Mutating a nanobody against a PatA-like N-terminal domain

The target is a PatA-like N-terminal domain-containing protein from Micromonosporaceae: MNSLRRLLSNLAESGRTGALHIDGTPGGVVYLVAGRITHAESPDCPGIGERLVACGRLSEGAWLSAYRRGVGDRAVGRMLVRDGHLGHHELACRVVATITAATHALLQSGDAPARFVPGERHWFGTVAQVELGGLGHETAKRLLNRPAAHRPRATSRPRKLAATPG

The starting binder is a nanobody (VHH): EVQLVESGGGLVQPGGSLRLSCAASGFLIILRAMSWVRQAPGKGLEWIGRILPGPAPYYNPSLKSLVTISRDNSKNTLYLQMNSLRAEDTATYYCATERYTDDDTPTLYWGQGTTVTVSS

Modelled complex:
Amino acid sequence: MNSLRRLLSNLAESGRTGALHIDGTPGGVVYLVAGRITHAESPDCPGIGERLVACGRLSEGAWLSAYRRGVGDRAVGRMLVRDGHLGHHELACRVVATITAATHALLQSGDAPARFVPGERHWFGTVAQVELGGLGHETAKRLLNRPAAHRPRATSRPRKLAATPG
Amino acid sequence: EVQLVESGGGLVQPGGSLRLSCAASGFLIILRAMSWVRQAPGKGLEWIGRILPGPAPYYNPSLKSLVTISRDNSKNTLYLQMNSLRAEDTATYYCATERYTDDDTPTLYWGQGTTVTVSS
């Protein structure tokens, strides 16, 4: 078990609430409430908003409206359900997918420096909770289904022209 | 159509500060990871940092103390604040983003860049 997985396990078993900030590439954050993962982010993974818009479940405008109304109160997920764009169960399933992908990416970093900020919570709000032990099965499924992807990094290939001023 | 337009580059003296802007159109910057990268003359690309729809940017550790990434969602604009500039910070600075499809395949978009020259 790498040091990062051991640290996260200790936080979960201790029932901690807060955010584990992980340095490096990709780096990111895992959010816990009472030892359960409620959100996770990594720069190499699409976030919940991008996932919902990309799959067609949500327009960009609907996302912005919910984000603006909910971000200050940690209620963006609740706004999405209240606005009628998604049911709670469907949203929770997609949040679990977001957590699984980001946490898997972060655990690949192994020995990256990390710091825990007690009490810090994610602006999306709590819609789903995931036990660290449960990620083993979902992580395996994710790896088997994940396409090979090139991610931008400082050592990425030279710019290709994908956008042109109008 | 996704467009990214960087601005704010120019000539600056060593020790100076500069704020670069990246105006985005065709998408909301709050939906995606937004990145700053740079390329010094004759060198490869160097990643500066990335900001997600979330609380904190992620930085290249070697540059973390020199730069700050932020955004203004009302203007759909990404910023790079650079301080204590040195001659080695002379480069063309680009913003970039990835757009993901439902199959998790990314498309990478870059702006044309803005040039920063730090003259000693």
């Amino acid at each position: 078990m790498n040091s990062l997985r051991r640290l996260l396990s200790n936080l979960a078993e201790s029932g901690r609430t807060g955010a584990l900030h992980i340095d490096g590439t990709p780096g990111g954050v895992v959010y816990l409430v009472a030892g359960r993962i409620t959100h996770a982010e990594s720069p190499d993974c699409p976030g919940i908003g991008e996932r919902l818009v990309a799959c067609g479940r949500l327009s960009e405008g609907a996302w912005l409206s919910a984000y603006r109304r909910g971000v200050g109160d940690r209620a963006v997920g609740r706004m999405l359900v209240r606005d009628g764009h998604l049911g709670h169960h469907e949203l929770a399933c997609r949040v679990v997918a977001t957590i699984t992908a980001a946490t898997h990416a972060l655990l690949q970093s192994g020995d990256a420096p990390a710091r825990f900020v007690p009490g810090e919570r994610h602006w999306f709000g709590t819609v789903a909770q995931v036990e660290l032990g449960g990620l083993g099965h979902e992580t395996a499924k994710r790896l088997l289904n994940r396409p090979a992807a090139h991610r931008p990094r400082a050592t990425s290939r030279p710019r290709k022209l994908a956008a042109t001023p109008g | 159509e996704v467009q990214l337009v960087e601005s704010g580059g120019g000539l600056v003296q060593p020790g100076g500060s500069l704020r670069l802007s990246c105006a985005a159109s065709g998408f909301l910057i709050i939906l995606r990871a937004m990145s700053w990268v740079r390329q010094a003359p004759g060198k490869g690309l160097e990643w500066i940092g990335r900001i997600l729809p979330g609380p904190a940017p992620y930085y290249n550790p070697s540059l973390k103390s020199l730069v700050t990434i932020s955004r203004d969602n009302s203007k759909n604009t990404l910023y790079l604040q650079m301080n204590s500039l040195r001659a080695e910070d002379t480069a063309t600075y680009y913003c970039a983003t990835e757009r993901y499809t439902d199959d998790d395949t990314p498309t990478l978009y870059w702006g044309q860049g803005t040039t920063v020259t730090v003259s000693s």

Residues are numbered sequentially along each chain, not by an antibody scheme. The structures and outcomes that follow are computed predictions, plausible but untested by experiment.

The site combines a helical face, running from target G49 to Y67, with strands carrying target H21, V29 and E41. Between them lies the target's P43–P46 loop. The nanobody starts with CDR1 on the helices, CDR2 on the strands and target W123, and CDR3 beside target P46 and E50. Each trial mutates the working design, meaning the best binder so far.

Trial 1. I30L/A33I alters CDR1, where I30 rests against target Y67 and A33 just grazes target P43. The pair is expected to hurt and is dropped. No reliable pose emerges, so the idea that isoleucine is too bulky beside target P43 remains a guess.

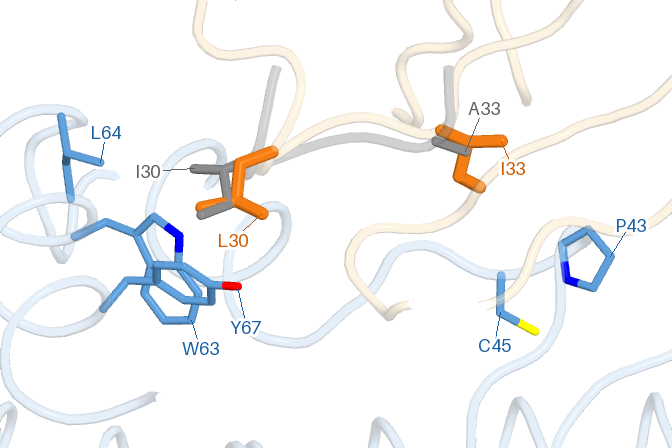
I30L/A33I, with old side chains in gray, new ones in orange, and target residues including P43, W63 and Y67 in blue. Throughout, dashed lines are the polar contacts of just the one model drawn; the text goes by what most predictions agree on, which may be fewer bonds.

Trial 2. R32Q/R50L/Y100D/D102A touches all three CDRs. Binder R32 lies against target E50, R50 hydrogen-bonds to the backbone of target P43, Y100 meets target P46, E50 and R151, and D102 brushes target C55. The modelled interaction gets weaker, and the starting design stays. The mutant cannot be placed with confidence, but removing two arginines and putting an aspartate near target E50 plausibly suits this acidic site poorly.

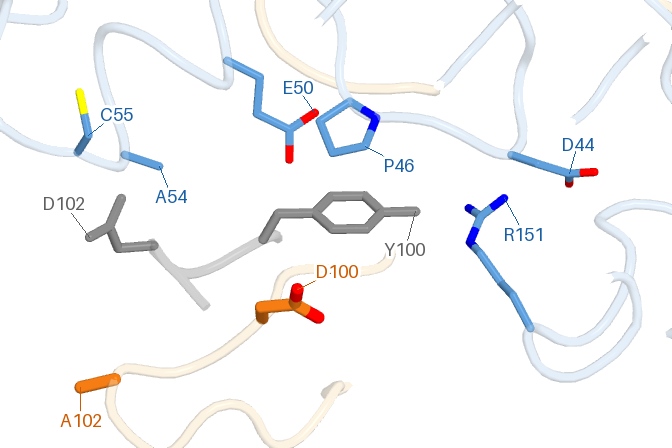
Y100D and D102A, with target D44, P46, E50, C55 and R151.

Trial 3. L52V/Y58R changes two CDR2 residues: L52, which covers target E41, S42 and P43, and Y58, which lies across target G27, G28 and V29. This is predicted to weaken binding, and neither mutation is kept. There is no dependable pose to inspect, though the shorter valine may fail to reach the surface that leucine covers.

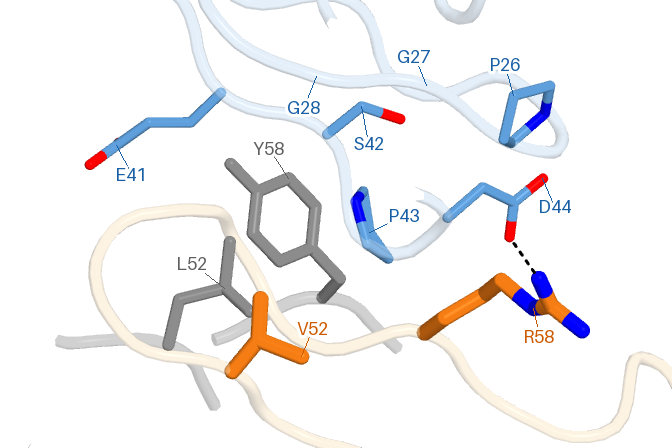
L52V/Y58R, with target G27, G28, E41, S42 and P43.

Trial 4. E98R/Y100F falls in CDR3. Binder E98 sits at the fringe of target E50, while Y100 leans on target P46, E50 and R151 and bonds to E50 through its own backbone. The modelled interaction gets much stronger, and this becomes the working design. In a shifted pose, R98 forms a salt bridge with target D44, and F100 settles on target C45 and P46, keeping the backbone bond. Binder P53 loses its hydrogen bond to target W123. Reversing a negative charge near two target carboxylates makes chemical sense, although removing the tyrosine hydroxyl may matter as much or more.

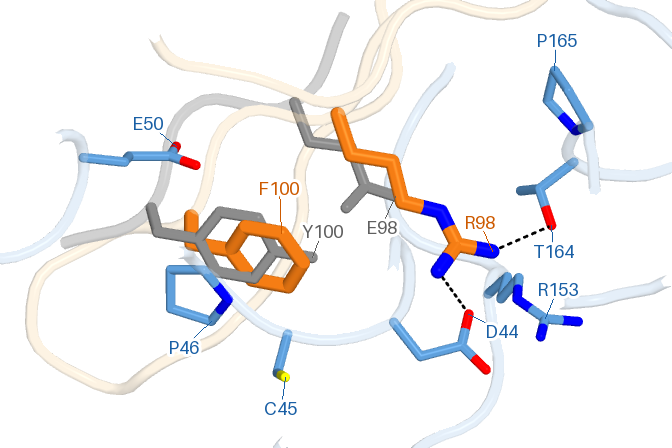
E98R/Y100F, with target D44, C45, P46 and E50.

Trial 5. S35T/D102G replaces a CDR1 serine with no persistent target contact and a CDR3 aspartate that only skims target A54. Predicted binding is essentially unchanged, so the working design stands. The pose moves, but neither new residue engages the target, which fits with both positions being peripheral here.

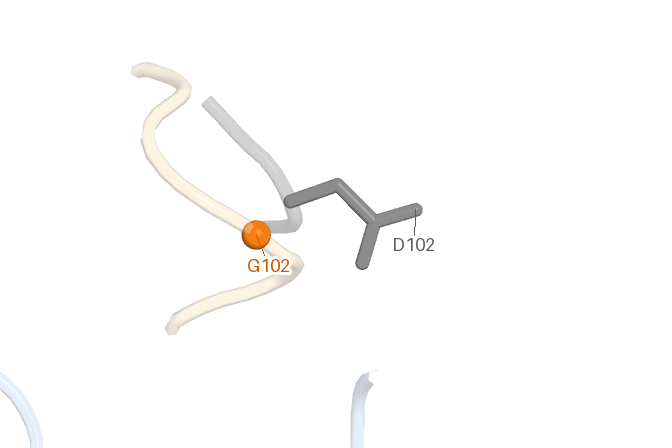
D102G, with the old binder laid onto the new pose and no target residue close enough to draw.

Trial 6. Y58N/L108D exchanges the CDR2 tyrosine that lies on target G27 and G28, bonding to the G28 backbone, and a CDR3 leucine with no lasting target contact. Together they are predicted to strengthen binding greatly, and both are carried forward. N58 hydrogen-bonds to target H21, while D108 stays off the interface. As the binder resettles, its I30 reaches target W123, its L52 reaches target G28, and its L31 leaves target E60. Binder R50 moves its hydrogen bond from the backbone of target P26 to that of I22. The gain may owe as much to this reseating as to either side chain.

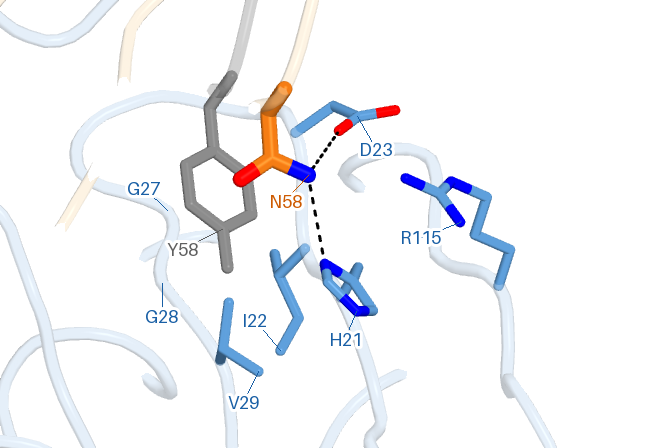
Y58N, with target H21, I22, G27, G28 and V29.

Trial 7. A33S/G54S puts serines at binder A33, which now rests on target P43, and at G54 in CDR2, whose backbone bonds to target E41. The modelled interaction stays about level, and the pair is not adopted. S33 keeps its contact, and S54 adds a side-chain bond to target E41, a backbone bond to target W123 and contact with target Y31. However, binder R50 and N58 lose their bonds to target I22 and H21, so gains and losses may cancel.

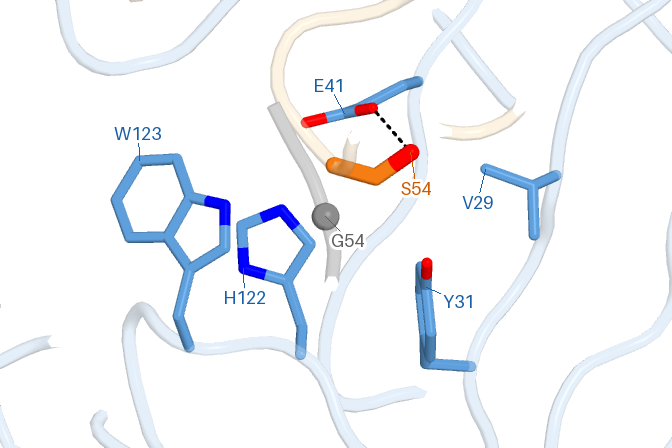
G54S, with target Y31, E41 and W123.

Trial 8. P53S/F100Y replaces the CDR2 proline that touches target E41 and is again backbone-bonded to target W123. It also restores the hydroxyl on the ring covering target D44, C45, P46 and E50. The combination is expected to hurt badly and is discarded. S53 gains hydrogen bonds to target E41 and H122, and Y100 to the target backbone at P43–C45, so the contacts do not explain the loss. Burying a hydroxyl may cost more than its bonds repay, or CDR2 may miss the rigidity of proline.

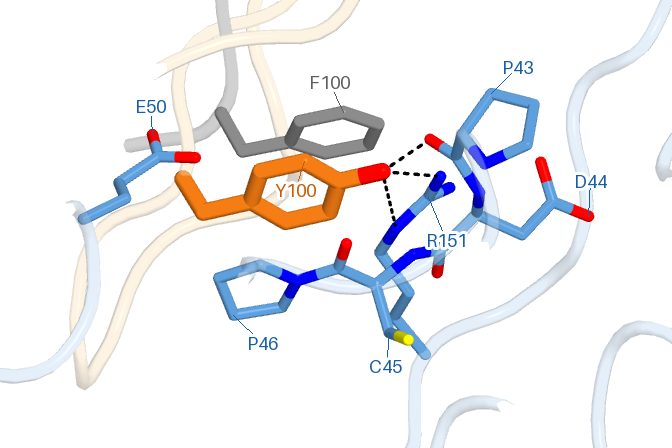
F100Y, with the target's P43–P46 loop and E50.

Trial 9. F100Y/D104G makes the same ring change over the target's D44–P46 loop, this time alongside a CDR3 position with no stable target contact. Again the modelled interaction gets much weaker, and the working design is retained. Y100 bonds to the loop backbone but loses its hold on target E50. Glycine could loosen CDR3, yet tyrosine is common to this trial and the previous one, which suggests that the hydroxyl is unwelcome.

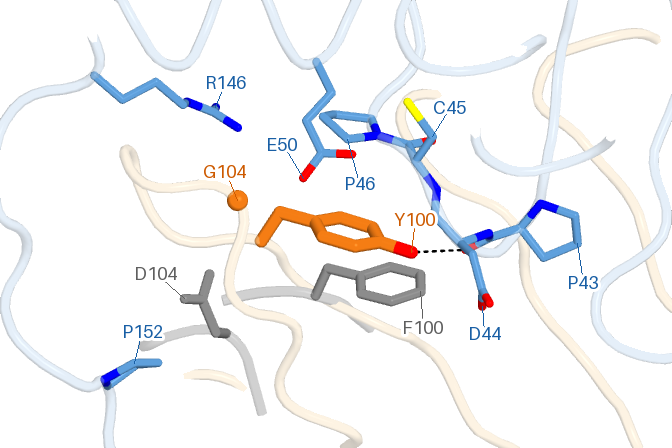
F100Y/D104G, with target P43, D44, C45, P46 and E50.

Trial 10. G54S/N58F/R99I/D104G spans CDR2 and CDR3. Beforehand, the G54 backbone bonds to target E41, N58 bonds to target H21, R99 grazes target E50, and D104 has no regular partner. The set is expected to help, and all four mutations enter the working design. S54 bonds to target E41 and W123, and F58 lies over target G27, G28 and V29, where the glycines leave room for a flat ring. I99 and G104 make little or no contact. Binder R50 now bonds to the backbone of target P26 and D102 gains contact with target A54, though I30 leaves target W123. G54S and D104G have each appeared without a net gain, so the benefit may depend on the combination.

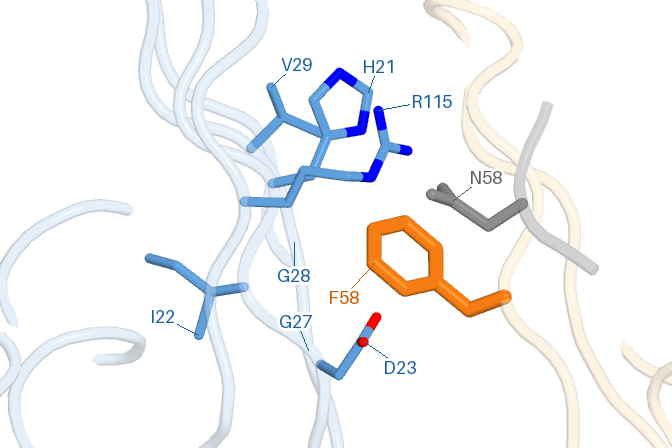
N58F, with target H21, G27, G28 and V29.

Trial 11. F58G/R98K strips the ring from the target's G27–V29 patch and swaps the arginine paired with target D44 for lysine. Little change in binding is predicted, and the working design keeps F58 and R98. Both new residues make only glancing contacts, and the salt bridge is gone. The shifted pose may compensate, since framework W47 meets target G24 and T25 and binder R50 bonds to the backbone of target I22. Neither the ring nor this salt bridge appears indispensable.

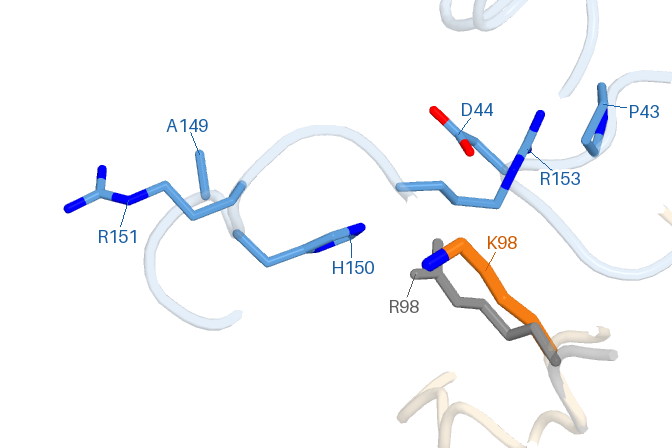
R98K, with target P43 and D44.

Trial 12. L52H/F100N puts polar side chains in place of the leucine on target E41 and P43 and the phenylalanine on target D44–P46 and E50. This is predicted to weaken binding severely and is set aside. No trustworthy pose results, perhaps because nonpolar cover is lost at both ends of the target's central loop.

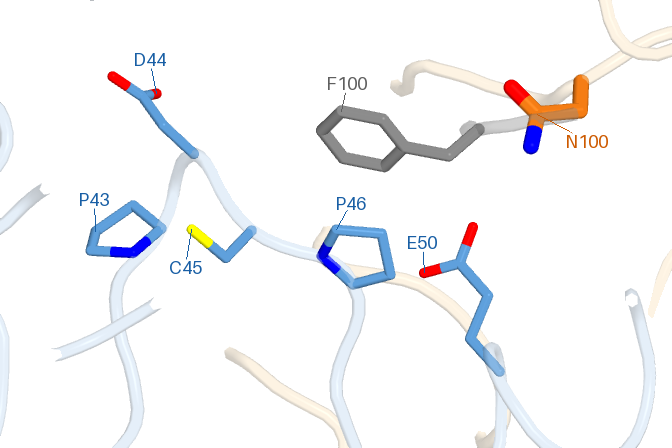
F100N, with target P43, D44, C45, P46 and E50.

Trial 13. L31Y/L52F turns two binder leucines into aromatics. L31 in CDR1 nestles among target G49, E50, V53 and W63, and L52 sits on target E41 and P43. The modelled interaction gets far weaker, so both leucines stay. Crowding is a reasonable inference, but there is no well-defined complex in which to check it.

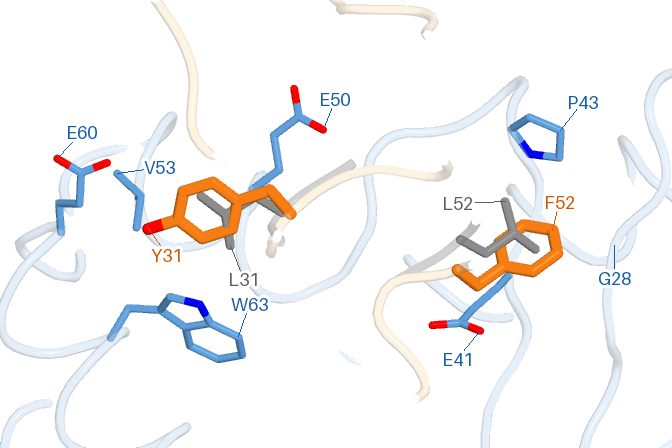
L31Y/L52F, with target E41, P43, E50, V53 and W63.

Trial 14. R50N/P53R relocates an arginine within CDR2. R50 contacts target P26 and P43 and bonds to the P26 backbone, while P53 meets target E41 and bonds to target W123. The exchange is expected to hurt and is not kept. R53 forms a salt bridge with target E41 and bonds to the backbone of target S42, but N50 hardly reaches either target proline. Binder S54 also loses its side-chain bond to target E41 and its backbone bond to W123. The new charge pair apparently does not repay these losses.

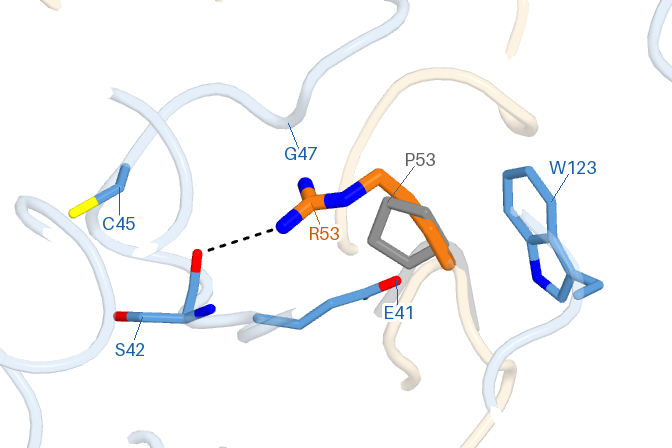
P53R, with target E41, S42, G47 and W123.

Trial 15. L31D/F100M changes the leucine beside target V53 and W63 and the ring spanning target D44–P46 and E50. It is predicted to weaken binding sharply, leaving the working design as it is. D31 hydrogen-bonds to target W63 but gives up V53, and M100 retains only target P46. A carboxylate next to target E50 is probably unfavorable, and flexible methionine seems a poor substitute for a broad ring.

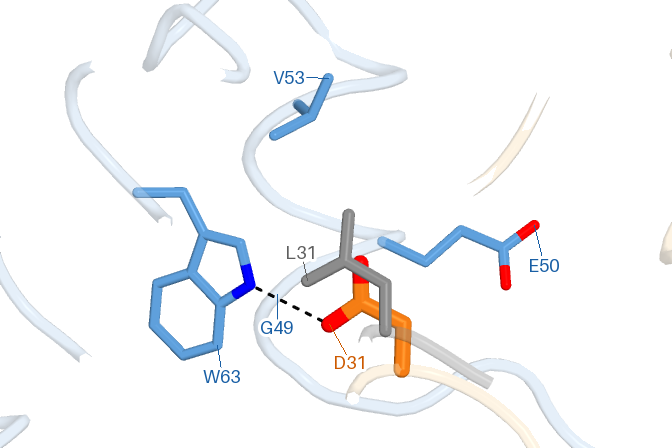
L31D, with target G49, E50, V53 and W63.

Trial 16. L31Y/D102E enlarges the leucine among target G49, E50, V53 and W63 and lengthens the aspartate resting on target A54 and C55. The modelled interaction gets weaker, and neither mutation is adopted. Y31 keeps those neighbors and adds a hydrogen bond to target E60, whereas E102 loses target A54 and binder R50 no longer lies against target P26. Accommodating the larger side chains may disturb the fit elsewhere.

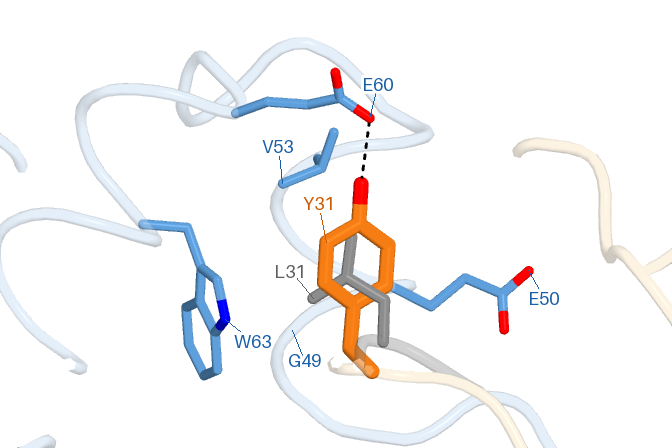
L31Y, with target E50, V53, E60 and W63.

Trial 17. R32K/F58I/R98Y/D108A replaces the arginines salt-bridged to target E50 and D44, the ring on target G27–V29, and an aspartate off the interface. These are expected to hurt a great deal, and all are dropped. K32 preserves the bridge to target E50, but Y98 makes only marginal contacts. I58 meets target D23, G27 and P43, A108 meets target L161, and binder R50 abandons target P26 to pair with D44. Losing the positive charge at 98, which lysine retains in trial 11, may contribute, though the four effects cannot be separated.

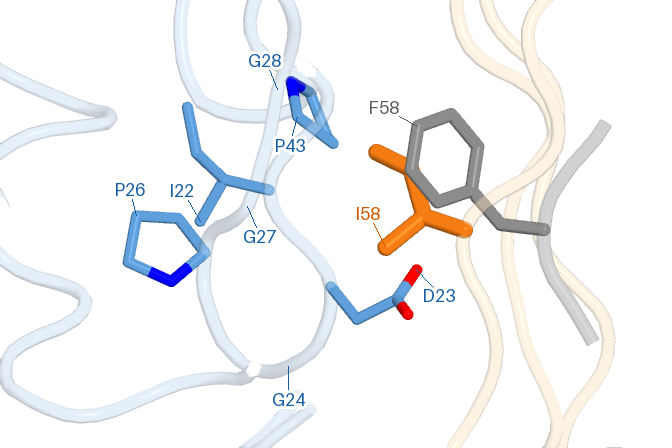
F58I, with target D23, P26, G27, G28 and P43.

Trial 18. L31D/R32A alters adjacent CDR1 residues, the leucine against target V53 and W63 and the arginine paired with target E50. The modelled interaction becomes much weaker, and the working design holds. D31 bonds to target W63 and the E50 backbone but loses V53, A32 makes no sustained contact, and binder L28 comes off target L64. The likely problem is a more negative, less hydrophobic CDR1 facing a glutamate and a nonpolar patch.

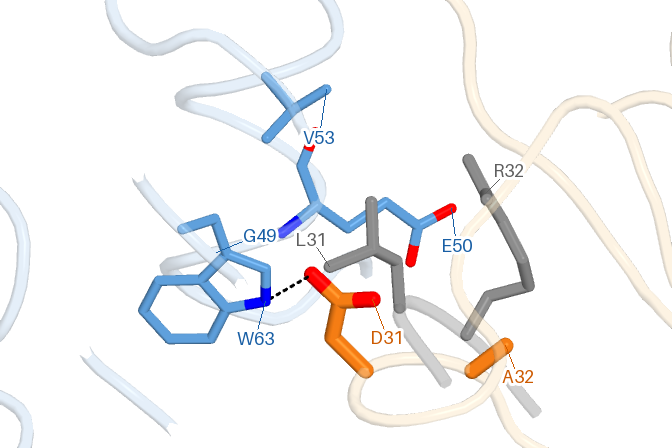
L31D/R32A, with target G49, E50, V53 and W63.

The best design overall comes from trial 10. It carries G54S/Y58F/E98R/R99I/Y100F/D104G/L108D and is predicted to bind far more strongly than the starting nanobody, in a confidently modelled pose.

Its sequence is: EVQLVESGGGLVQPGGSLRLSCAASGFLIILRAMSWVRQAPGKGLEWIGRILPSPAPFYNPSLKSLVTISRDNSKNTLYLQMNSLRAEDTATYYCATRIFTDDGTPTDYWGQGTTVTVSS

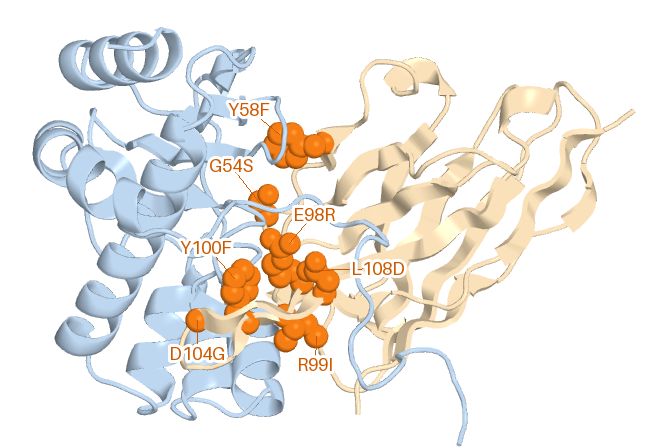
The final complex, with the target in pale blue, the binder in pale orange, and side chains that differ from the start as orange spheres.

The predictions favor a binder that lays nonpolar side chains on the target's central loop and helical face, with positive charges near target D44 and E50. No mutation is tested alone, so each preference is an inference. The best supported is phenylalanine at binder position 100, over target D44–P46: every trial putting tyrosine, methionine, asparagine or aspartate there fares worse. Leucine is favored at 31, against target V53 and W63, and at 52, against target E41 and P43. Binder R32 and R98 supply the charges, and lysine appears tolerable at 98.

Around this core, the favored design keeps binder L28 and I30 on the helical face, R50 reaching the target backbone, and P53 and S54 against target E41 and W123. Position 58 is more permissive, with phenylalanine, asparagine and glycine each workable in some setting. The predictions argue against acidic residues at 31 or 100, aromatics in place of the leucines at 31 and 52, and giving up a snug nonpolar contact merely to add hydrogen bonds.